The target is a C39 family peptidase from Eubacteriales, possibly a single domain of a larger protein. The site is built mostly from loops, with adjoining strands and the edge of a helix, and mixes hydrophobic and aromatic side chains with scattered acidic ones.

Target sequence: MEEQESVIAESQHQINSFDIIFQMPELPTGCEITALTMVLNYYGMEADKVEMATKYLPTQELNLYYGSDGRLYGNDLNQYFIGNPTTENGYVCGTGAIVTAANAYLQDQGSDLTAVDYTGADVDTLYEIVSQDIPVVVWVTISMTDRGETEGWYTRSGEYVDWSTYDHGAVLIGYTQDTVTIADPISGKMEYSREDFERVFASRGNQCVFLQS

Starting nanobody: QVQLVESGGGSVQAGGSLRLSCVASGDTSSIFGMGWFRQAPGKEREGVAALITRDGKPYYADSVKGRFTVSLDNAKNTVYLQMNSLKPEDTALYYCAALALRPGPLGKLVPLLYWGQGTQVTVSA

Predicted complex (target, then binder):
């Protein structure tokens, strides 16, 4: 049997000098936009999380209703933050909302950076990006716990909206053979098992966003 | 509405051991996880060890893995950090932290992170 030592050691990396921004108290439901704010500031911006949440993050109301077919309908969670992230009256958003907020802010700053929605990336691609000192906004769960089940609804086009009360956004800033390093809007800089992170990331559909020039 | 009180800090020589304790009081029923962070002078606060209270699953920073053990006594609302094989680079102010999760009006869990005052650990060469 061949010995497979040190392959993971060659692929470990930590992004240095990454400043943490906590979402609380101002953004009780604003984890995704806080994660984006951290990434913007890594690139030398002076973004404010509340301005990002109120000026740049696209939002909509949930607008639940029963259709004539008996189904529960409501707005999509990907292109808009549903609710108000500055209050407890919020849900979550997907990559579309974060790309919109990032690009609007970057345009106002005159930056040549743009947001890249890389949803579907496998974890090896994710670690390769981080190895180039590129932090990645990732869709995960609080403390990397399993999502659990929360009743969803349908969009008007018939797509099912699947979400969980544990859904969370954070920034991947490092990895080793066995762990990942997360800049978490709730708890700050944390290390989690690589296995837990990868399972949770997959359960969120491999959603991720990063910035590039 | 959660108060955290740390104890057990002090000075030891390299290779020594200390056990930190943190007692939670107040509205402890909403606590989802508890753990320990540390901050050395001129450095940012970093996570050391934590666990989810429901199943006791622990998480550790790579720098302490194998040397530190986090544990919980649910009956006493107390989290412990057993620190063995201490090194001078473990010198820091150690903070207990508790994460409470409260359902908002729409059912999304709202995080509330509470901090203790900190307890000093000093490890001499």
């Amino acid at each position: 049997m061949e010995e497979q030592e040190s392959v993971i050691a060659e692929s470990q990396h930590q992004i240095n000098s990454f400043d943490i921004i906590f979402q609380m108290p101002e953004l009780p439901t604003g984890c995704e936009i806080t994660a984006l704010t951290m990434v913007l500031n890594y690139y030398g911006m002076e973004a404010d999380k509340v301005e990002m949440a109120t000026k740049y993050l696209p939002t909509q109301e949930l607008n639940l209703y029963y259709g004539s077919d008996g189904r529960l309908y409501g707005n999509d969670l990907n292109q808009y933050f549903i609710g108000n992230p500055t209050t407890e009256n919020g849900y979550v958003c997907g990559t579309g909302a974060i790309v919109t907020a990032a690009n609007a802010y970057l345009q106002d700053q005159g930056s040549d950076l743009t947001a890249v929605d890389y949803t579907g990336a496998d974890v090896d691609t994710l670690y390769e990006i981080v190895s180039q000192d590129i932090p990645v906004v990732v869709w995960v769960t609080i403390s990397m716990t399993d999502r659990g089940e929360t009743e969803g609804w349908y969009t008007r086009s018939g797509e099912y909206v699947d979400w969980s009360t544990y859904d969370h956004g954070a920034v991947l800033i490092g990895y080793t053979q066995d762990t990942v390093t997360i800049a978490d809007p709730i708890s700050g800089k944390m290390e989690y098992s690589r296995e837990d992170f990868e399972r949770v990331f997959a359960s969120r559909g491999n959603q991720c966003v990063f910035l590039q020039s | 509405q959660v108060q955290l009180v740390e104890s057990g800090g002090g000075s030891v020589q390299a290779g020594g051991s200390l056990r930190l304790s943190c007692v939670a009081s107040g509205d402890t029923s909403s606590i989802f996880g508890m753990g320990w962070f540390r901050q050395a002078p001129g450095k940012e606060r970093e996570g050391v060890a934590a666990l989810i209270t429901r199943d006791g699953k622990p998480y550790y920073a790579d720098s302490v893995k194998g040397r530190f053990t986090v544990s919980l006594d649910n009956a006493k609302n107390t989290v412990y950090l057993q620190m063995n094989s201490l090194k001078p680079e473990d010198t820091a102010l150690y903070y207990c932290a508790a994460l409470a999760l409260r359902p908002g009006p729409l059912g999304k869990l709202v995080p509330l992170l509470y901090w203790g005052q900190g307890t000093q650990v000093t490890v001499s060469a």

The nanobody lays its CDR3 across the target's loops, while CDR2 and part of the framework meet the strands and helix. Each step makes one swap in the parent sequence, the best design up to that point. All structures and changes in binding here come from prediction, not experiment. Both chains are numbered sequentially, with no antibody scheme.

## Step 1: Pro111 to isoleucine

Isoleucine goes in place of Pro111, a CDR3 residue resting on the target's Ile186. The design ranks far lower. Isoleucine also reaches the target's Gln23 and Met24, but the nanobody moves, taking its Phe32 off the target's Thr145 and Tyr166. The larger side chain probably does not fit the original arrangement.

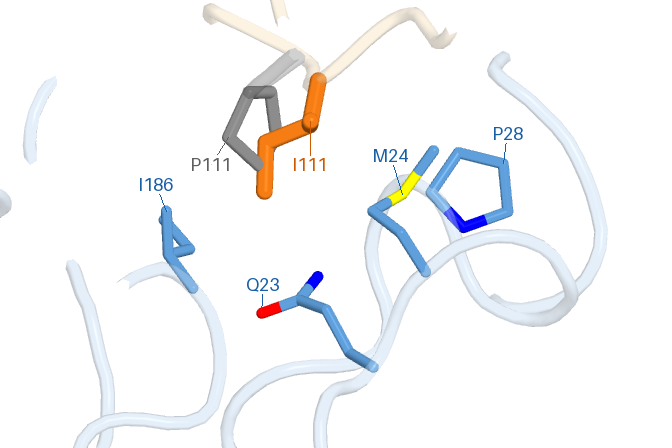
Isoleucine (orange) in place of Pro111 (gray), with target residues Gln23, Met24, Pro28 and Ile186 in blue. Only one of the repeated predictions is pictured each time, with dashes for its possible hydrogen bonds; the text goes by what most predictions agree on, which may be fewer bonds.

## Step 2: Pro58 to alanine

Next comes alanine in place of Pro58, which sits in CDR2 without a persistent target contact. This is expected to hurt. Alanine finds no partner either, and the binder's Lys108 loses its hold on the target's Thr165. The effect looks indirect, perhaps through a looser CDR2 backbone.

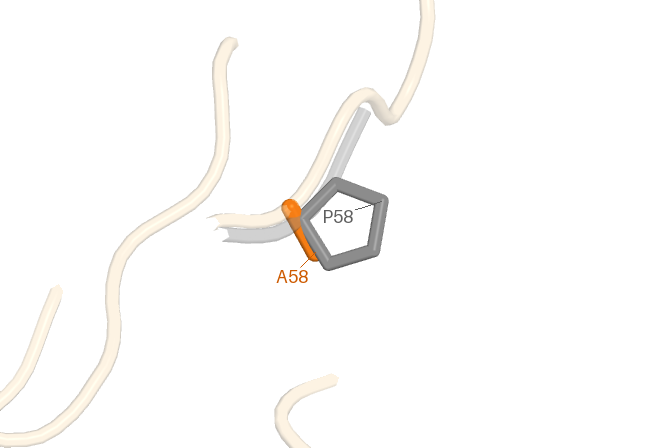
Alanine in place of Pro58, with no target residue near enough to show.

## Step 3: Lys108 to leucine

This swap puts leucine in place of Lys108 in CDR3. The lysine lies against the target's Tyr91, Val92 and Thr165 and hydrogen-bonds to the backbone of Thr165 and Asp167. The variant ranks far lower. Leucine meets the target's Tyr91 and Trp163, but its side chain cannot donate hydrogen bonds, which likely explains the drop.

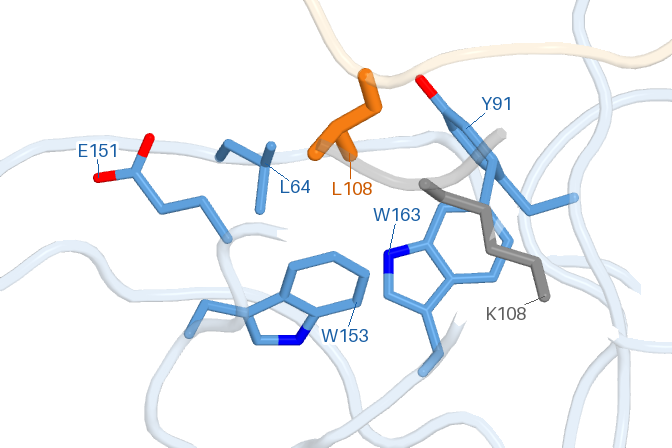
Leucine in place of Lys108 near target Tyr91, Trp153 and Trp163, with the old binder overlaid on the new pose.

## Step 4: Tyr59 to glutamate

In CDR2, glutamate goes in place of Tyr59, whose ring leans on the target's Tyr192. The swap is expected to hurt badly. No reliable pose emerges, so new contacts cannot be read. Plausibly, a carboxylate is unwelcome at a nonpolar contact near the target's Glu191 and Asp196.

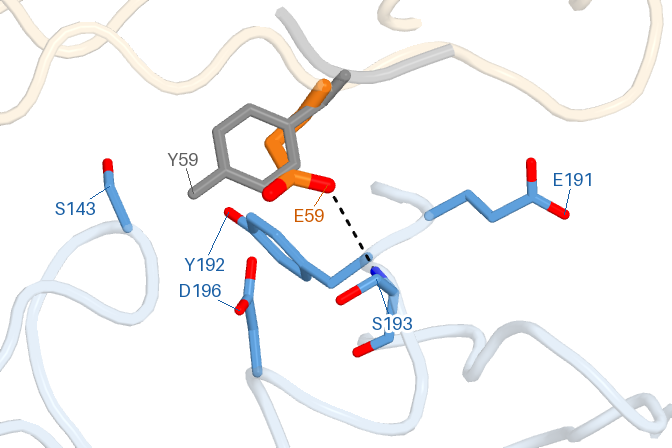
Glutamate in place of Tyr59, with target Glu191, Tyr192 and Asp196.

## Step 5: Tyr59 to leucine

Leucine in place of Tyr59 alters the same contact with the target's Tyr192. This design ranks higher and becomes the parent sequence. Leucine keeps that contact, while the binder's Leu113 gains the target's Ser187 and its Val110 leaves the target's Pro28. A compact hydrophobe seems sufficient here, without ring or hydroxyl.

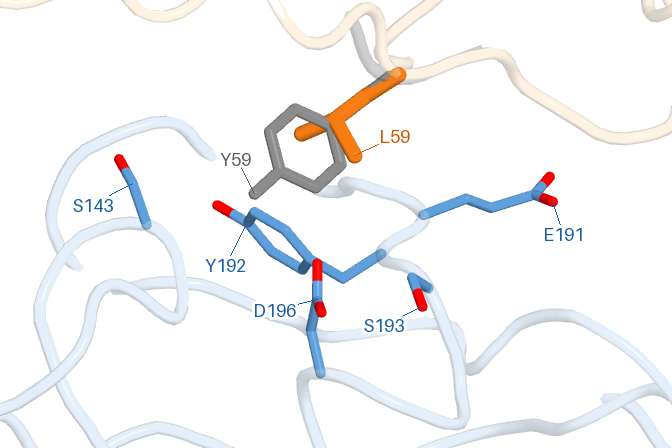
Leucine in place of Tyr59, beside target Ser143, Glu191 and Tyr192.

## Step 6: Gly104 to leucine

Here leucine goes in place of Gly104, a CDR3 residue that only grazes the target's Glu88. The result ranks far below the parent sequence. Leucine settles against Glu88, but the binder's Pro105 comes away from it, and its Lys108 trades the target's Thr165 for Thr29 and the Tyr91 backbone. Glycine may permit a loop shape that leucine distorts.

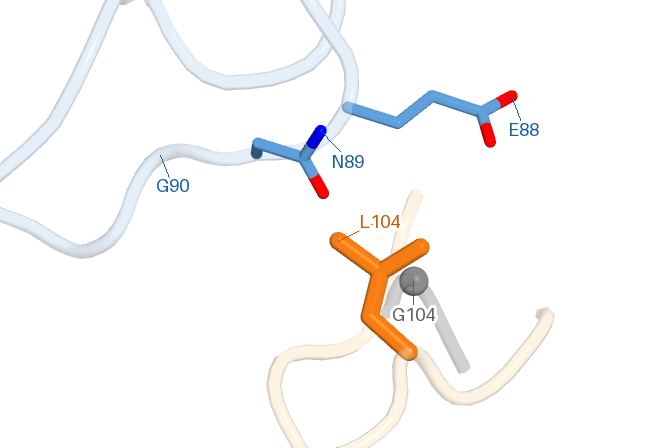
Leucine in place of Gly104, next to target Glu88, Asn89 and Gly90.

## Step 7: Val110 to lysine

Lysine in place of Val110 changes another CDR3 contact with the target's Glu88. It ranks lower. The lysine forms a salt bridge with Glu88, but the binder's Arg102 loses its own, and Lys108 slips off the target's Tyr91. The new charge apparently competes for a partner already taken.

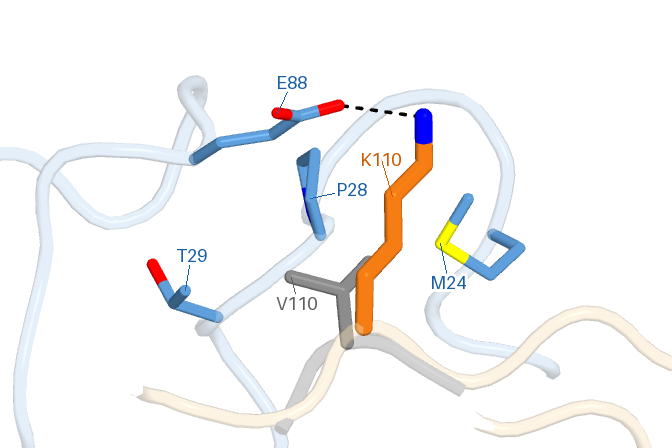
Lysine in place of Val110, with target Met24, Pro28, Thr29 and Glu88.

## Step 8: Leu112 to asparagine

Asparagine goes in place of Leu112 in CDR3, which just brushes the target's Met24. This is expected to hurt considerably. Asparagine touches Met24 just as lightly, and among small changes elsewhere the binder's Asp62 loses its hydrogen bond to the target's Thr179. The contacts do not explain so large a drop.

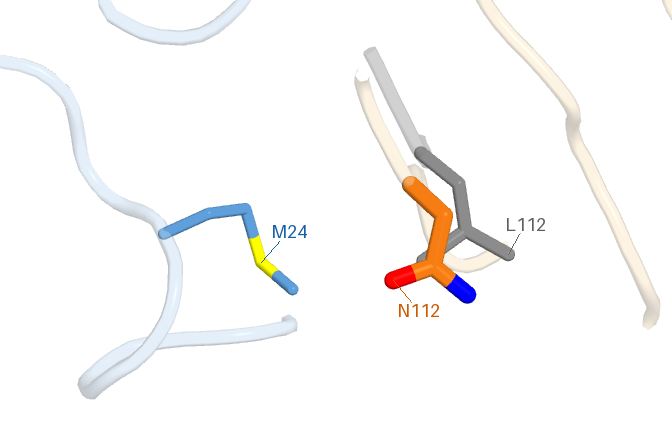
Asparagine in place of Leu112, near target Met24.

## Step 9: Ile52 to lysine

The swap is lysine in place of Ile52, a CDR2 residue in glancing contact with the target's Ser143. The design ranks much lower. Lysine lies on the target's Met190 in a shifted pose that costs the binder's Phe32 and Phe37 contacts. A long, charged side chain may be hard to accommodate here.

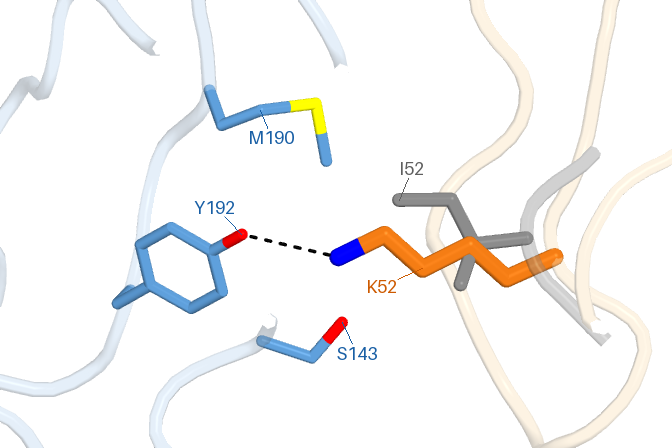
Lysine in place of Ile52 near target Ser143, Met190 and Tyr192, with the old binder overlaid on the new pose.

## Step 10: Leu109 to arginine

Arginine goes in place of Leu109, which in CDR3 rests on the target's Thr165 and Tyr166 and shares a backbone hydrogen bond with Thr165. The variant ranks far lower. Arginine keeps only the packing against Thr165, and the neighboring Lys108 loses that threonine. Leucine against the aromatic ring probably holds this stretch in register.

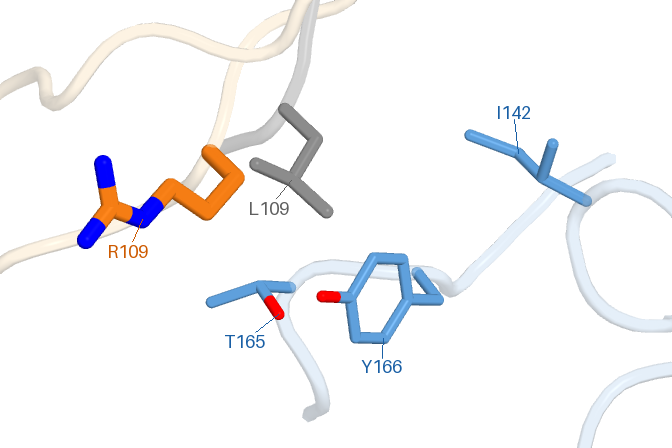
Arginine in place of Leu109, with target Ile142, Thr165 and Tyr166.

## Step 11: Leu99 to methionine

Early in CDR3, methionine goes in place of Leu99, which skims the target's Ile142, Ser143 and Ile186. The swap is expected to hurt greatly. Methionine brushes only Ile186, and the nanobody shifts, pulling its Phe32 from the target's Thr145 and Tyr166. Leucine's branched shape may support the loop, though its light contacts leave this uncertain.

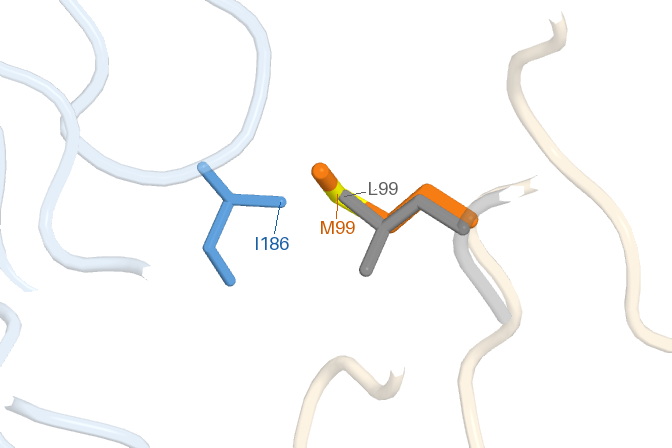
Methionine in place of Leu99 near target Ile186, with the old binder overlaid on the new pose.

## Step 12: Lys108 to tyrosine

Tyrosine goes in place of Lys108, the residue reaching past the target's Tyr91 and Val92 to the backbone of Thr165 and Asp167. It ranks far lower. The ring retains Tyr91 and Val92 but makes neither hydrogen bond, suggesting that its hydroxyl cannot stand in for lysine's flexible, charged tip.

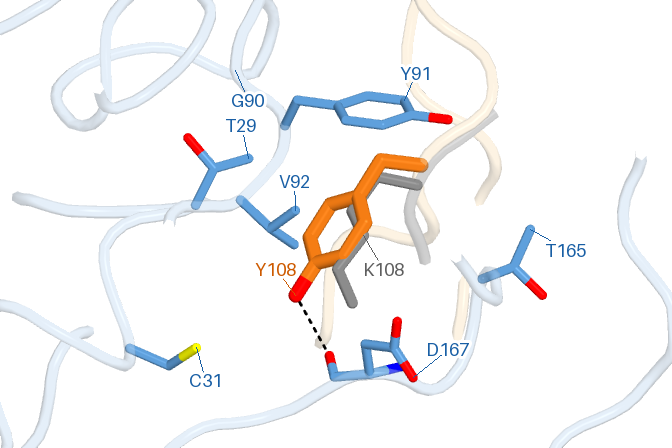
Tyrosine in place of Lys108, among target Tyr91, Val92, Thr165 and Asp167.

## Step 13: Lys108 to proline

Proline in place of Lys108 puts a small ring where lysine bonds to the target's Thr165 and Asp167. This too is expected to hurt badly. Proline sits against the target's Tyr91 and Trp163. No contacts change elsewhere, which points to the loss of lysine's own interactions as the cause.

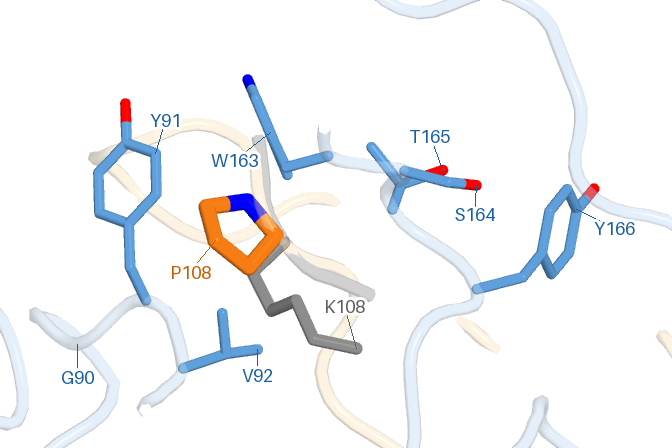
Proline in place of Lys108, with target Tyr91, Val92, Trp163 and Thr165.

## Step 14: Lys108 to valine

Valine goes in place of Lys108, whose target partners are still Tyr91, Val92, Thr165 and Asp167. The design ranks much lower. Valine touches the target's Tyr91 and Trp163, while the binder's Leu106 and Leu109 lose backbone hydrogen bonds. Nonpolar contact again seems a poor substitute for lysine's bonds.

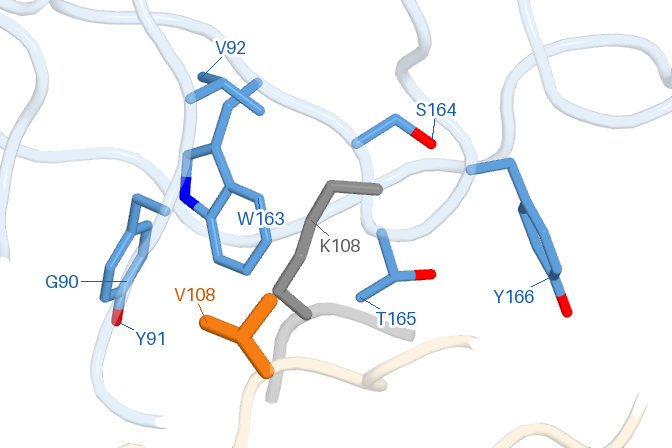
Valine in place of Lys108, with target Tyr91, Val92, Trp163 and Thr165.

## Step 15: Pro111 to alanine

Alanine goes in place of Pro111, against the target's Ile186. The swap is expected to help, and it joins Leu59 in the parent sequence. Alanine keeps Ile186, although the binder's Asp62 and Leu101 lose contacts with the target's Thr179 and Tyr166, respectively. The contacts do not explain the gain, but the contrast with isoleucine suggests that small size matters.

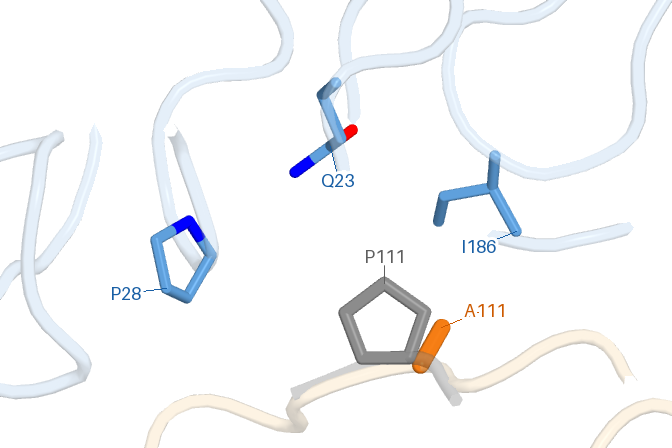
Alanine in place of Pro111, near target Gln23, Pro28 and Ile186.

## Step 16: Lys108 to proline, alongside Ala111

The new parent sequence receives proline in place of Lys108, which now touches the target's Trp163 as well as its earlier partners. The result ranks far lower. Proline holds only the target's Tyr91 and Trp163, and this time the pose moves. The missing hydrogen bonds remain the likely cause.

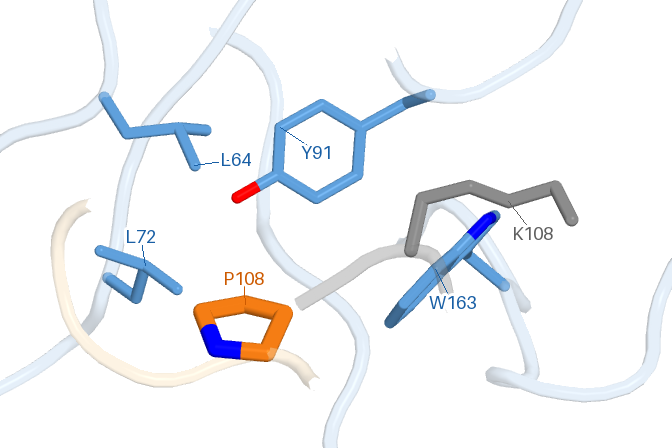
Proline in place of Lys108 near target Tyr91 and Trp163, with the old binder overlaid on the new pose.

## Step 17: Leu113 to isoleucine

Late in CDR3, isoleucine goes in place of Leu113, which lies on the target's Ser187. The design ranks higher and is carried forward. Isoleucine stays on Ser187, and the binder's Leu101 regains the target's Tyr166. Its Leu106 gains the target's Leu62 while losing a backbone hydrogen bond to Tyr91. Branching nearer the backbone may seat the loop better.

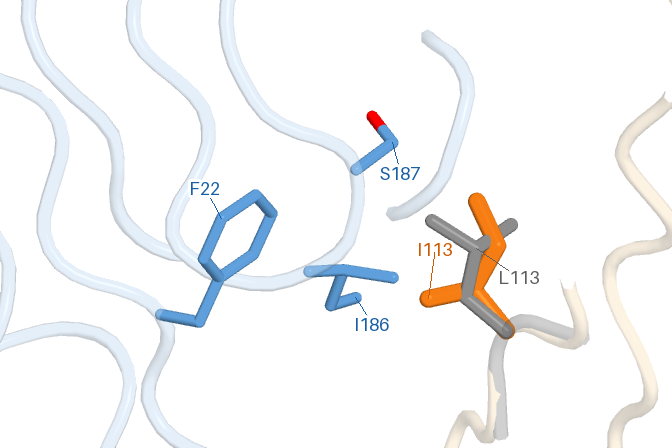
Isoleucine in place of Leu113, with target Phe22, Ile186 and Ser187.

## Step 18: Leu59 to glutamine

Glutamine goes in place of Leu59, the CDR2 partner of the target's Tyr192. It ranks far lower. In a shifted pose, glutamine merely grazes the target's Phe22, and the binder's Phe32 and Phe37 lose contacts. Taken with glutamate, this suggests that the position needs a hydrophobic surface.

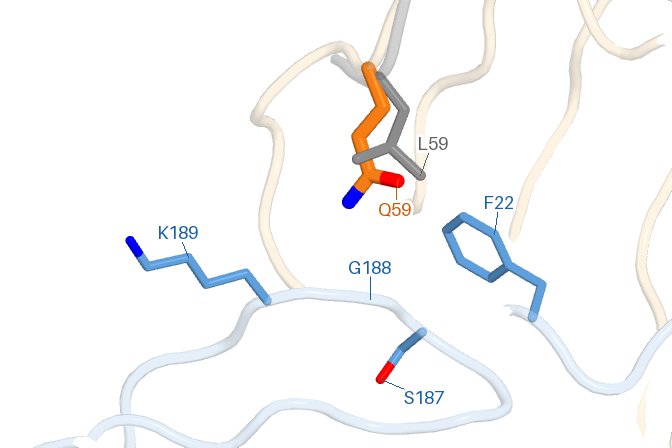
Glutamine in place of Leu59 near target Phe22, Ser187 and Lys189, with the old binder overlaid on the new pose.

## The best design

The best design has leucine in place of Tyr59, alanine in place of Pro111 and isoleucine in place of Leu113. It ranks far higher than the starting nanobody, and its interface is predicted with confidence.

Final sequence: QVQLVESGGGSVQAGGSLRLSCVASGDTSSIFGMGWFRQAPGKEREGVAALITRDGKPLYADSVKGRFTVSLDNAKNTVYLQMNSLKPEDTALYYCAALALRPGPLGKLVALIYWGQGTQVTVSA

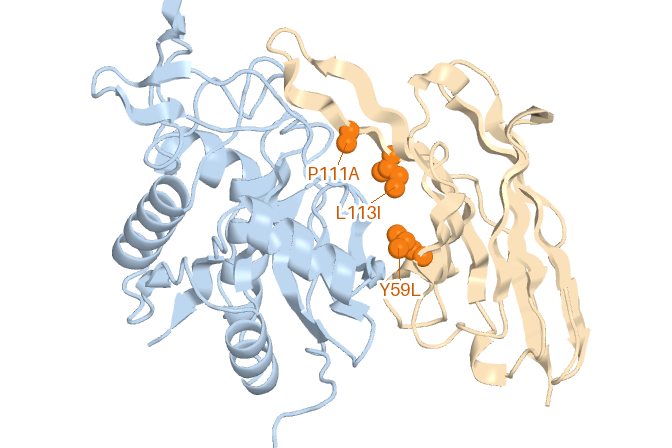
The final complex, with the target pale blue, the binder pale orange and the changed side chains as orange spheres.

## What this target wants

The predictions favor a CDR3 anchored by Lys108, which lies along the target's Tyr91 and Val92 and hydrogen-bonds to the backbone of Thr165 and Asp167. Every replacement tried ranks far lower. Around it, the binder's Leu101, Leu106 and Leu109, with Phe32 from CDR1, cover the target's Tyr91, Ile142 and Tyr166. The binder's Arg102 and Lys57 form salt bridges with the target's Glu88 and Asp196, respectively.

The favored refinements are modest in chemistry: a compact hydrophobe at binder position 59 against the target's Tyr192, a small residue at 111 against Ile186, and isoleucine at 113 against Ser187.

The predictions disfavor glutamate or glutamine at binder position 59, positive charge at 52, 109 or 110, and added bulk at 104 or 111. They also favor keeping the binder's Pro58, Leu99 and Leu112, since a residue with little target contact may still hold the binding surface in shape.